# Predicted binding at a greasy, charge-edged site on a phosphopantetheinyl transferase domain

The target is a 4'-phosphopantetheinyl transferase domain-containing protein from Acidithiobacillus, and the sequence shown may be one domain of it. Enzymes of this family activate carrier proteins by attaching a phosphopantetheine arm taken from coenzyme A.

Target sequence: MPTLRPLQPMMLIGYDMQSLKEFKRKTALTRSLSVFTRQELNFCECRASAASSLAGIFCAKEAFIKAISSMHSTPAFMFTDIDVQHEPNGRPYLAIRSAISVFMSDQCLAADLSITHTADIAGAIVIVANKVMSNG

The binder is a 75-residue helical minibinder.

Starting design: DKERQLREAREVAAELREVLKDPELAEKVRSSGQESLVESLLEKAEEAIDKGEIQGAFKELMKVIIILLEFLREN

Predicted starting complex, target first:
Amino acid sequence: MPTLRPLQPMMLIGYDMQSLKEFKRKTALTRSLSVFTRQELNFCECRASAASSLAGIFCAKEAFIKAISSMHSTPAFMFTDIDVQHEPNGRPYLAIRSAISVFMSDQCLAADLSITHTADIAGAIVIVANKVMSNG
Amino acid sequence: DKERQLREAREVAAELREVLKDPELAEKVRSSGQESLVESLLEKAEEAIDKGEIQGAFKELMKVIIILLEFLREN
């Protein structure tokens, strides 16, 4: 039987805000830099405020990057390895892929996401913390 | 898979080179004092791609992307 490694208690928080006005003027650039997955772009094209939806997704990716930035030995990843998906009720969540997904699994970490919009700002909070269910 | 990730990295590197031809972004990179850094990071990423080193390529590409995307913020 494999020996369980003691987990270090961990809660990392990242958040980000983006002006909707400025983001709307620069959405073409974010497409050119391959920030968004195809699924994210398709999701936003079906919505009345595509630019606001993209700004929220951008904030979510930045919040995740900030949350894990203090960890050592984090593998490299691309923005598209952080896929913001939505439940049928519209709730966003992070689908993390590639080497960073393996790293999080090995560290018994999960990420929780919340996206919000206020008047002229999109914002997101990501919490990276130990998986409670990994002990079941 | 490795082949898909290398293709993705090569496409991103090429796109970053095209984006940096934009006069507004080129000026922001120059005025922030990061022109040599950005060029060095792109060269390192391209070398890593040519060697098939995905982690090295992603590391350097993400640094460039983050630098450029900071110009999307108001402050």

The structures and the changes in binding reported here are all computed; none has been measured.

The site poses a mixed chemical problem. Its middle is greasy: target residues Ala76, Phe77, Met78 and Phe79 form one stretch, with Leu29, Val35 and Phe58 nearby. Around this lie polar and charged groups, including Asp16, Glu62, Lys66 and Thr80. A binder must cover the first without leaving the second poorly matched.

The starting design uses two helices. On helix 4, Phe58, Met62, Ile65, Ile66 and Leu69 cover the greasy stretch, while Arg73 pairs with target Asp16. On helix 1, Val12, Leu16 and Val19 add nonpolar contacts, and Glu8 hydrogen-bonds to target Thr80. Each design below is compared with the working design, meaning the best so far.

## 1. I65Y

Binding to the target is what is examined for the I65Y variant, and the predicted result is a loss relative to the working design. Position 65 lies on helix 4, where Ile65 packs against target Phe79. The tyrosine version yields no dependable model of the interface, so its new contacts cannot be described. A plausible reason is that the larger side chain, with its polar hydroxyl, suits this nonpolar spot less well. Ile65 stays.

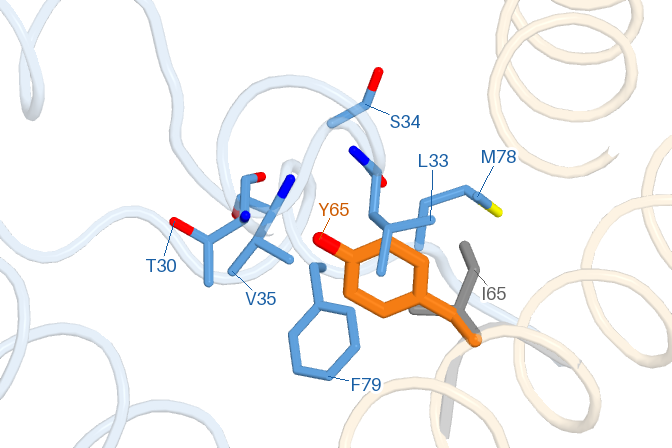
Close-up of I65Y laid onto the earlier design's pose, with the old side chain in gray, the new one in orange and target residues Thr30, Leu33, Ser34, Val35, Met78 and Phe79 in blue. In every panel, a dashed line is a polar contact in that particular model; the description keeps to bonds found in a majority of the models.

## 2. R73K

With R73K in place, predicted binding to the target is weaker than for the working design. Arg73, near the end of helix 4, forms a salt bridge with target Asp16 and hydrogen-bonds to the backbone of target Met17, though it also sits near the like-charged Lys66. Lysine keeps the positive charge, so charge alone does not account for the loss. The modelled placement of Lys73 is too uncertain to show which contacts survive, and the cause stays open. Arg73 is retained.

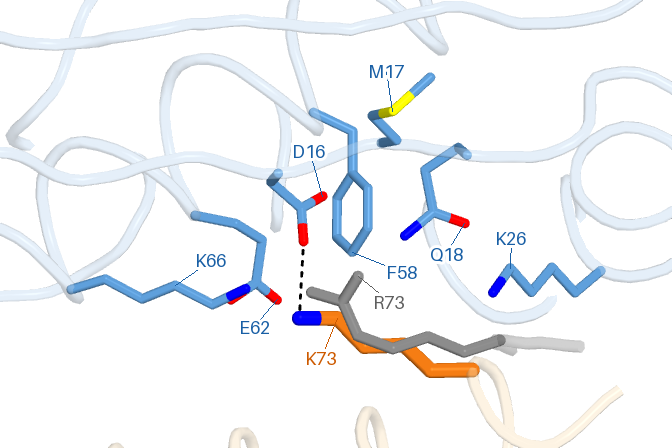
Close-up of R73K with target residues Asp16, Met17, Gln18, Lys26, Phe58, Glu62 and Lys66.

## 3. E15A/I66W

As long as E15A/I66W is included, the binder is expected to underperform the working design. The first swap is on helix 1, where Glu15 only grazes target Ser32; the second is on helix 4, where Ile66 packs against target Phe79. Alanine removes a charged side chain, and tryptophan puts a much bulkier one beside the greasy stretch. The bulk of tryptophan may be hard to fit, but the model gives no reliable contacts for either new residue, and the pair cannot be separated. Neither swap is kept.

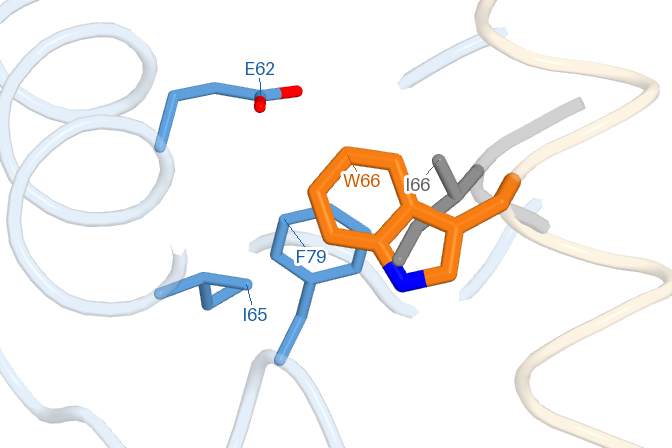
Close-up of I66W with target residues Glu62, Ile65 and Phe79.

## 4. E8R

Binding to the target is what is examined for the E8R variant, and the predicted result is a large gain over the working design. On helix 1, Glu8 hydrogen-bonds to target Thr80. Arg8 keeps a hydrogen bond to Thr80, adds a salt bridge with target Asp81 and packs against Met78. Replacing a negative side chain with a positive one beside an aspartate is the likely source of the gain. Glu15 also picks up hydrogen bonds to Ser32 and to the backbones of Leu33 and Ser34. E8R is carried forward.

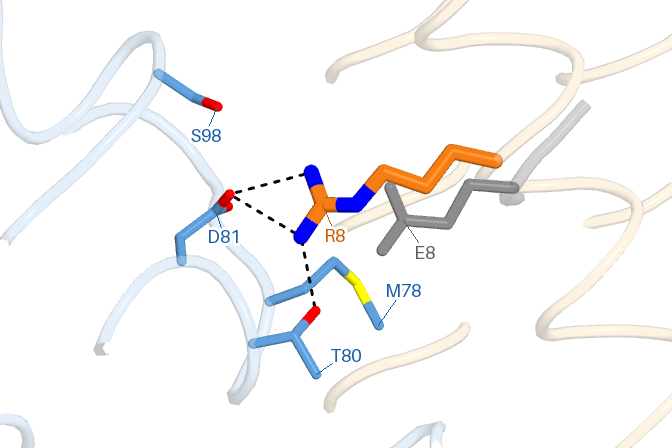
Close-up of E8R with target residues Met78, Thr80, Asp81 and Ser98.

## 5. Q5E

With Q5E in place, predicted binding to the target is about the same as for the working design. Position 5 is near the start of helix 1, at the rim of the interface. Gln5 makes only a glancing contact with target Ser98, and Glu5 does likewise. With so little contact on either side of the swap, a small effect is unsurprising. Elsewhere, Glu15 loses its packing on Ser32 and its hydrogen bond to the Leu33 backbone, while Arg73 is no longer close to Lys66. Gln5 remains.

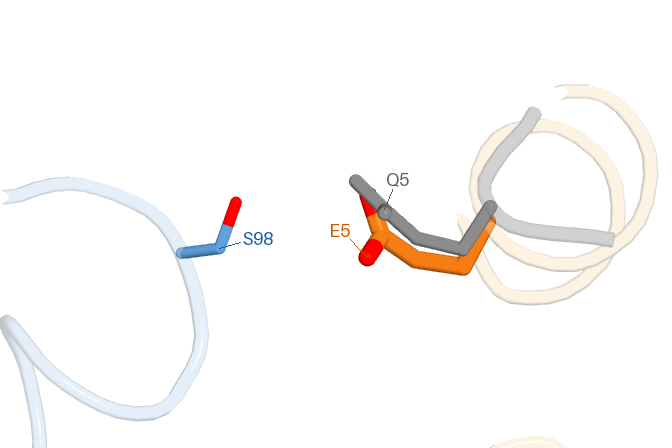
Close-up of Q5E with target residue Ser98.

## 6. I65L

As long as I65L is included, the binder is predicted to outbind the working design. This returns to the helix 4 position beside target Phe79. Leucine and isoleucine are equally greasy and the same size, but they branch differently. Leu65 still packs against Phe79 and now also touches target Ser34. The different shape probably lets the side chain cover slightly more of the target without adding a polar group. I65L joins E8R in the working design.

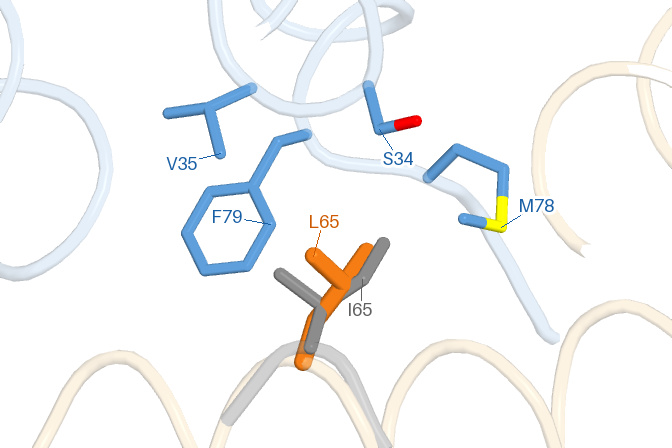
Close-up of I65L with target residues Ser34, Val35, Met78 and Phe79.

## 7. N75F

Binding to the target is what is examined for the N75F variant, and the predicted result is parity with the working design. Asn75 is the last residue of the binder, in a loop, and only brushes target Lys21. Phe75 instead packs on target Gln18, Ser19 and Ile121. These are real additions to the modelled interface, yet they bring no predicted advantage. Two of the three neighbors are polar, which may limit what an aromatic ring gains there. Asn75 is kept.

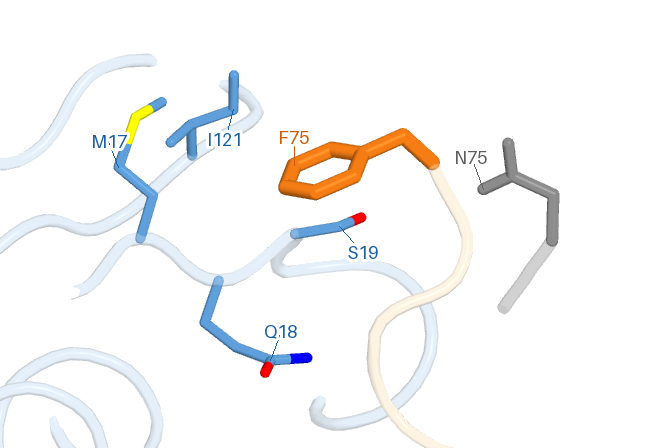
Close-up of N75F, with the old binder laid onto the new pose and target residues Met17, Gln18, Ser19 and Ile121.

## 8. F58R/L69I

With F58R/L69I in place, predicted binding to the target is far weaker than for the working design. Both positions are on helix 4. Phe58 packs on target Ala76 and Met78; Arg58 keeps only Met78 and forms a salt bridge with Asp81. Arg8, meanwhile, loses both its salt bridge with Asp81 and its hydrogen bond to Thr80. Ile69 keeps target Phe58 and Phe79 but loses Leu29 and Val35. A likely reading is that the new charge displaces an existing one while greasy cover is lost, though the swaps' shares are unknown. Both are dropped.

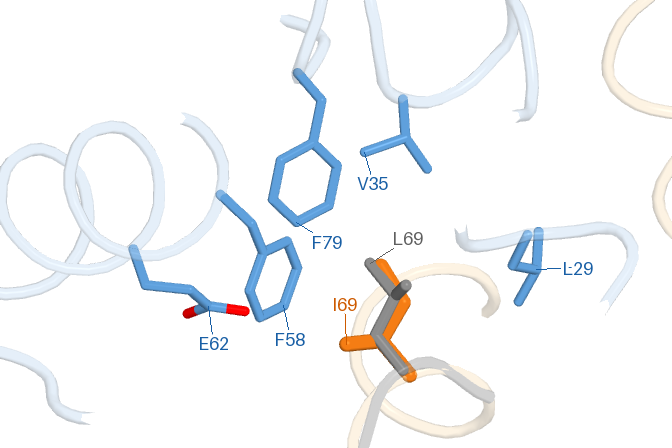
Close-up of L69I with target residues Leu29, Val35, Phe58, Glu62 and Phe79.

## 9. I66L/R73K

As long as I66L/R73K is included, the binder is predicted to outbind the working design. Ile66 has no steady target contact in the current model, whereas Leu66 packs against Phe79. Lys73 keeps Arg73's salt bridge with Asp16 and its hydrogen bond to the Met17 backbone, and adds a hydrogen bond to Gln18. It is also free of Arg73's closeness to Lys66. The added contacts fit the gain, but the two swaps arrive together. R73K alone did worse in an earlier background, so neither can be credited separately. Both are carried forward.

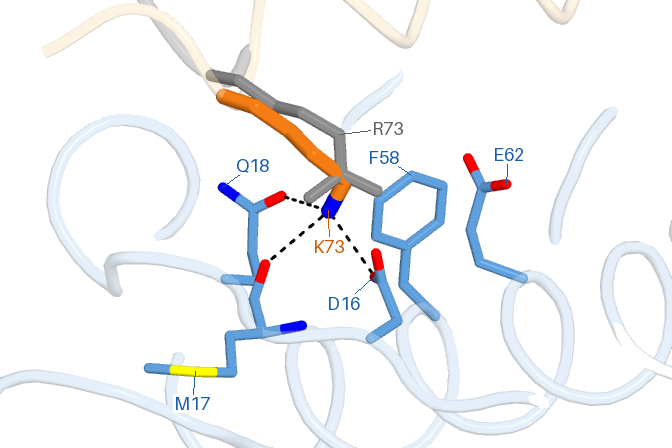
Close-up of R73K with target residues Asp16, Met17, Gln18, Phe58 and Glu62.

## 10. Q5E/K28S

Binding to the target is what is examined for the Q5E/K28S variant, and the predicted result is a loss relative to the working design. Glu5 now lies near target Asp81, an unfavorable pairing of like charges. Position 28, on helix 2, has no steady target contact as either lysine or serine. Leu72 exchanges its packing on Glu22 for packing on Lys26, and Met62 gains Ile65. The repulsion at position 5 may contribute, but this pair alone does not show which swap matters more. Neither is kept.

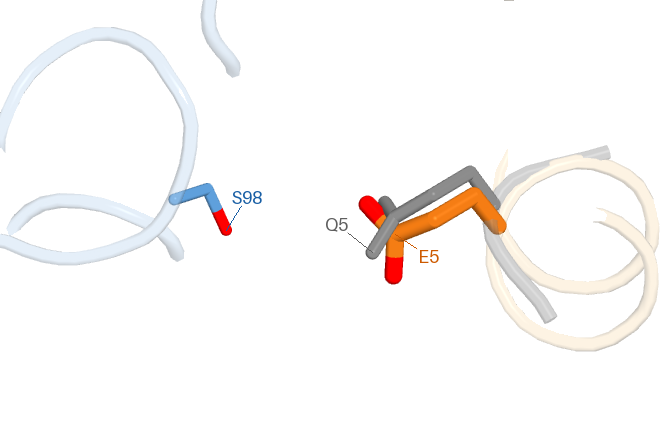
Close-up of Q5E with target residue Ser98.

## 11. E15D/K28S

With E15D/K28S in place, predicted binding to the target is far weaker than for the working design. Glu15 hydrogen-bonds to target Ser32 and Ser34, and the shorter Asp15 preserves both bonds and the negative charge. Ser28, like Lys28, has no steady contact with the target. Leu25 even gains packing on Leu29. The listed contacts therefore do not explain so large a drop, and the two swaps cannot be told apart here. Glu15 and Lys28 stay.

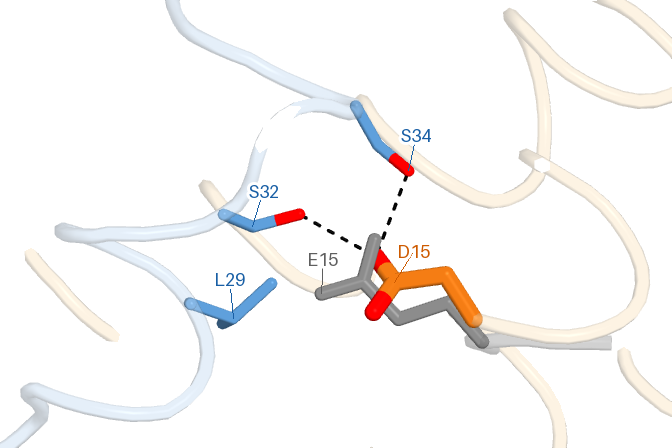
Close-up of E15D with target residues Leu29, Ser32 and Ser34.

## 12. L69T

As long as L69T is included, the binder is expected to underperform the working design. On helix 4, Leu69 packs against target Leu29, Val35, Phe58 and Phe79. Thr69 still reaches the two phenylalanines but loses Leu29 and Val35. Threonine is smaller and more polar than leucine, which probably leaves this greasy pocket less well filled. Small gains, such as Arg8 packing on Met78, do not make up the difference. Leu69 is retained.

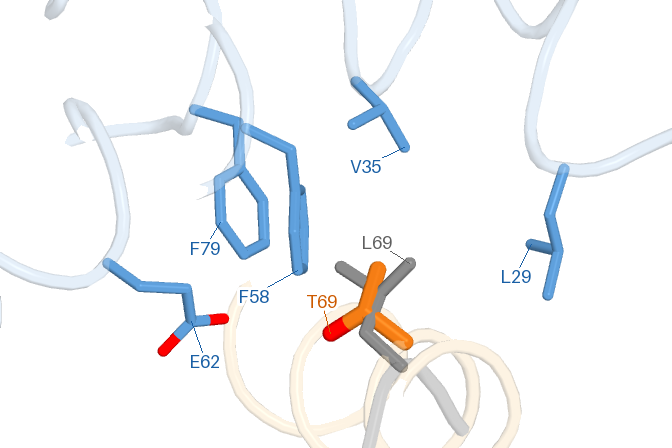
Close-up of L69T with target residues Leu29, Val35, Phe58, Glu62 and Phe79.

## 13. R8L/K73Y

Binding to the target is what is examined for the R8L/K73Y variant, and the predicted result is a large loss relative to the working design. Arg8 holds target Asp81 through a salt bridge and Thr80 through a hydrogen bond; Lys73 does similar work at Asp16, Met17 and Gln18. Both replacements are uncharged, so neither can form a salt bridge. That is the probable cause, although the model is too uncertain to place the new side chains, and the shares are not separable. Arg8 and Lys73 remain.

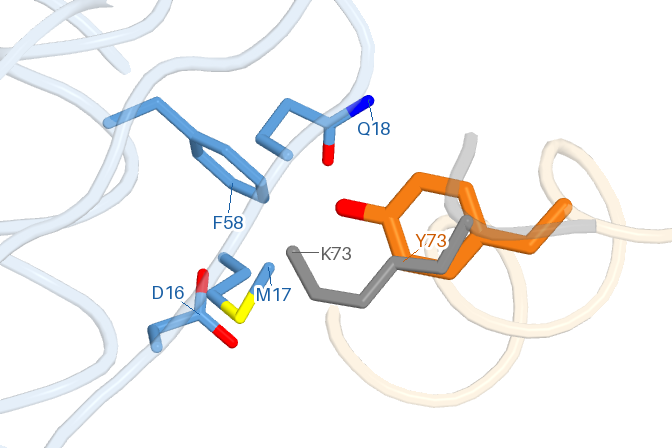
Close-up of K73Y laid onto the earlier design's pose, with target residues Asp16, Met17, Gln18 and Phe58.

## 14. L68M/L69Q

With L68M/L69Q in place, predicted binding to the target is far weaker than for the working design. Leu68 packs on target Leu29, and its neighbor Leu69 covers Leu29, Val35, Phe58 and Phe79. Methionine remains nonpolar, but glutamine brings a polar amide into greasy surroundings. That mismatch is a reasonable suspect, yet no trustworthy interface emerges for the pair, and L68M is not tested alone. Both leucines stay.

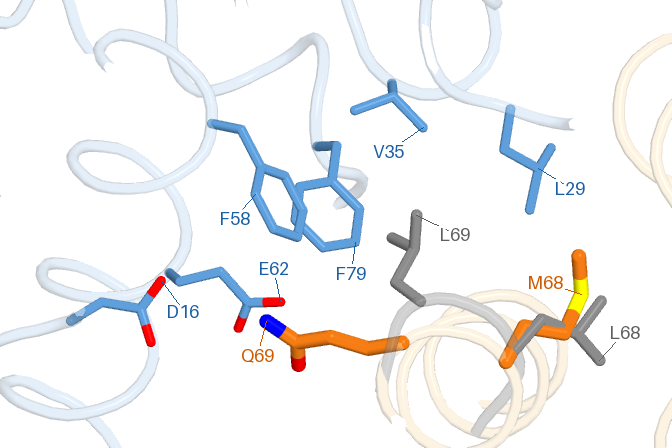
Close-up of L69Q and L68M laid onto the earlier design's pose, with target residues Asp16, Leu29, Val35, Phe58, Glu62 and Phe79.

## 15. K28S

As long as K28S is included, the binder is predicted to fall far short of the working design. Tested alone, the helix 2 swap is harmful in the predictions, although neither Lys28 nor Ser28 steadily touches the target. Glu15 loses its hydrogen bond to Ser32 and Val12 its packing on Ser34, while Val19 and Leu65 gain Leu33. These mixed shifts do not convincingly explain the size of the loss. Lys28 is kept.

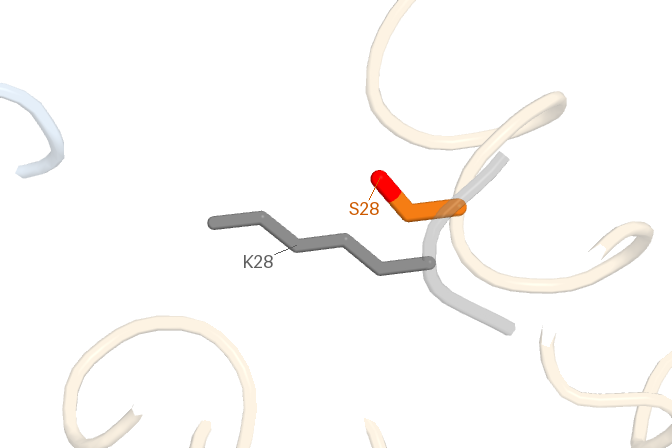
Close-up of K28S, where no target residue is close enough to be drawn.

## 16. F58V

Binding to the target is what is examined for the F58V variant, and the predicted result is a large loss relative to the working design. Phe58 on helix 4 packs on target Ala76, Phe77 and Met78, and Val58 still touches all three. Valine is much smaller and has no aromatic ring, so it probably covers them less fully. Around it, Arg8 gives up its salt bridge with Asp81 for a hydrogen bond to the Leu33 backbone, and Leu61 loses Met78. Phe58 stays.

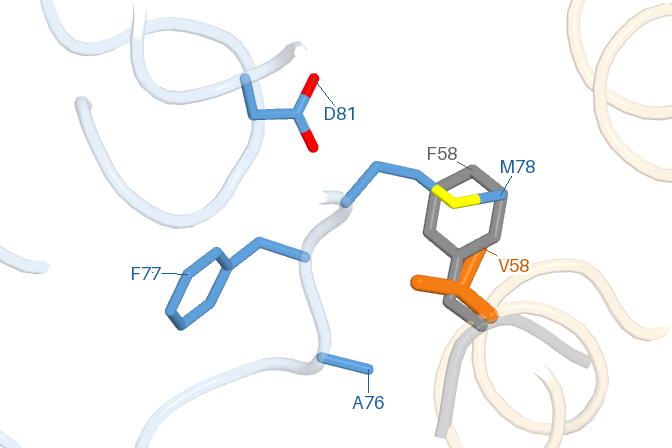
Close-up of F58V with target residues Ala76, Phe77, Met78 and Asp81.

## The resulting design

The best design overall carries E8R, I65L, I66L and R73K, and its predicted binding is far stronger than that of the starting design.

Final design: DKERQLRRAREVAAELREVLKDPELAEKVRSSGQESLVESLLEKAEEAIDKGEIQGAFKELMKVLLILLEFLKEN

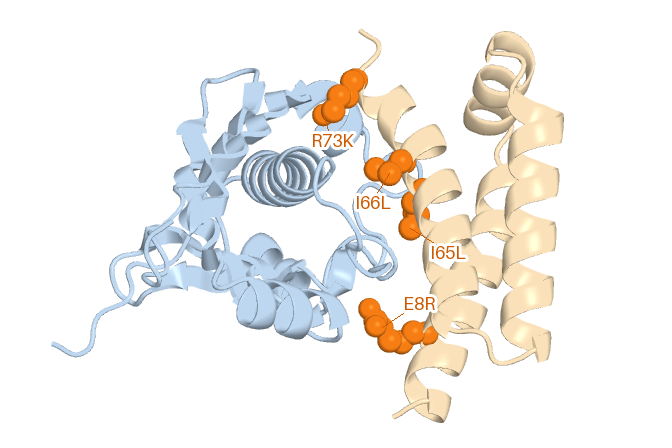
The whole final complex, with the target in pale blue, the binder in pale orange and the side chains that differ from the start as orange spheres.

## What this target wants from a binder

The predictions favor a greasy helix 4 flanked by well-placed positive charges. Position 58 calls for a large aromatic: phenylalanine covers Ala76, Phe77 and Met78, and valine does much worse. Arginine there also fails, though only alongside L69I. Position 69 favors leucine, which reaches Leu29, Val35, Phe58 and Phe79; threonine is worse, and glutamine fares badly in a pair.

At position 65, beside Phe79, leucine is preferred to isoleucine, and tyrosine is best avoided. Leucine at 66 is a sound choice, but its benefit is known only together with R73K.

Position 8 wants a positive side chain to meet Asp81 and Thr80, the clearest single gain. Position 73 also suits a positive residue facing Asp16, though whether lysine or arginine is better appears to depend on the rest of the design.

At the edges, extra contact is no guarantee of benefit, as N75F shows. Position 5 tolerates glutamate in one background, but a negative charge near Asp81 carries some risk. Lys28 should be left alone even though its role is unexplained: a residue need not touch the target to matter in the predictions.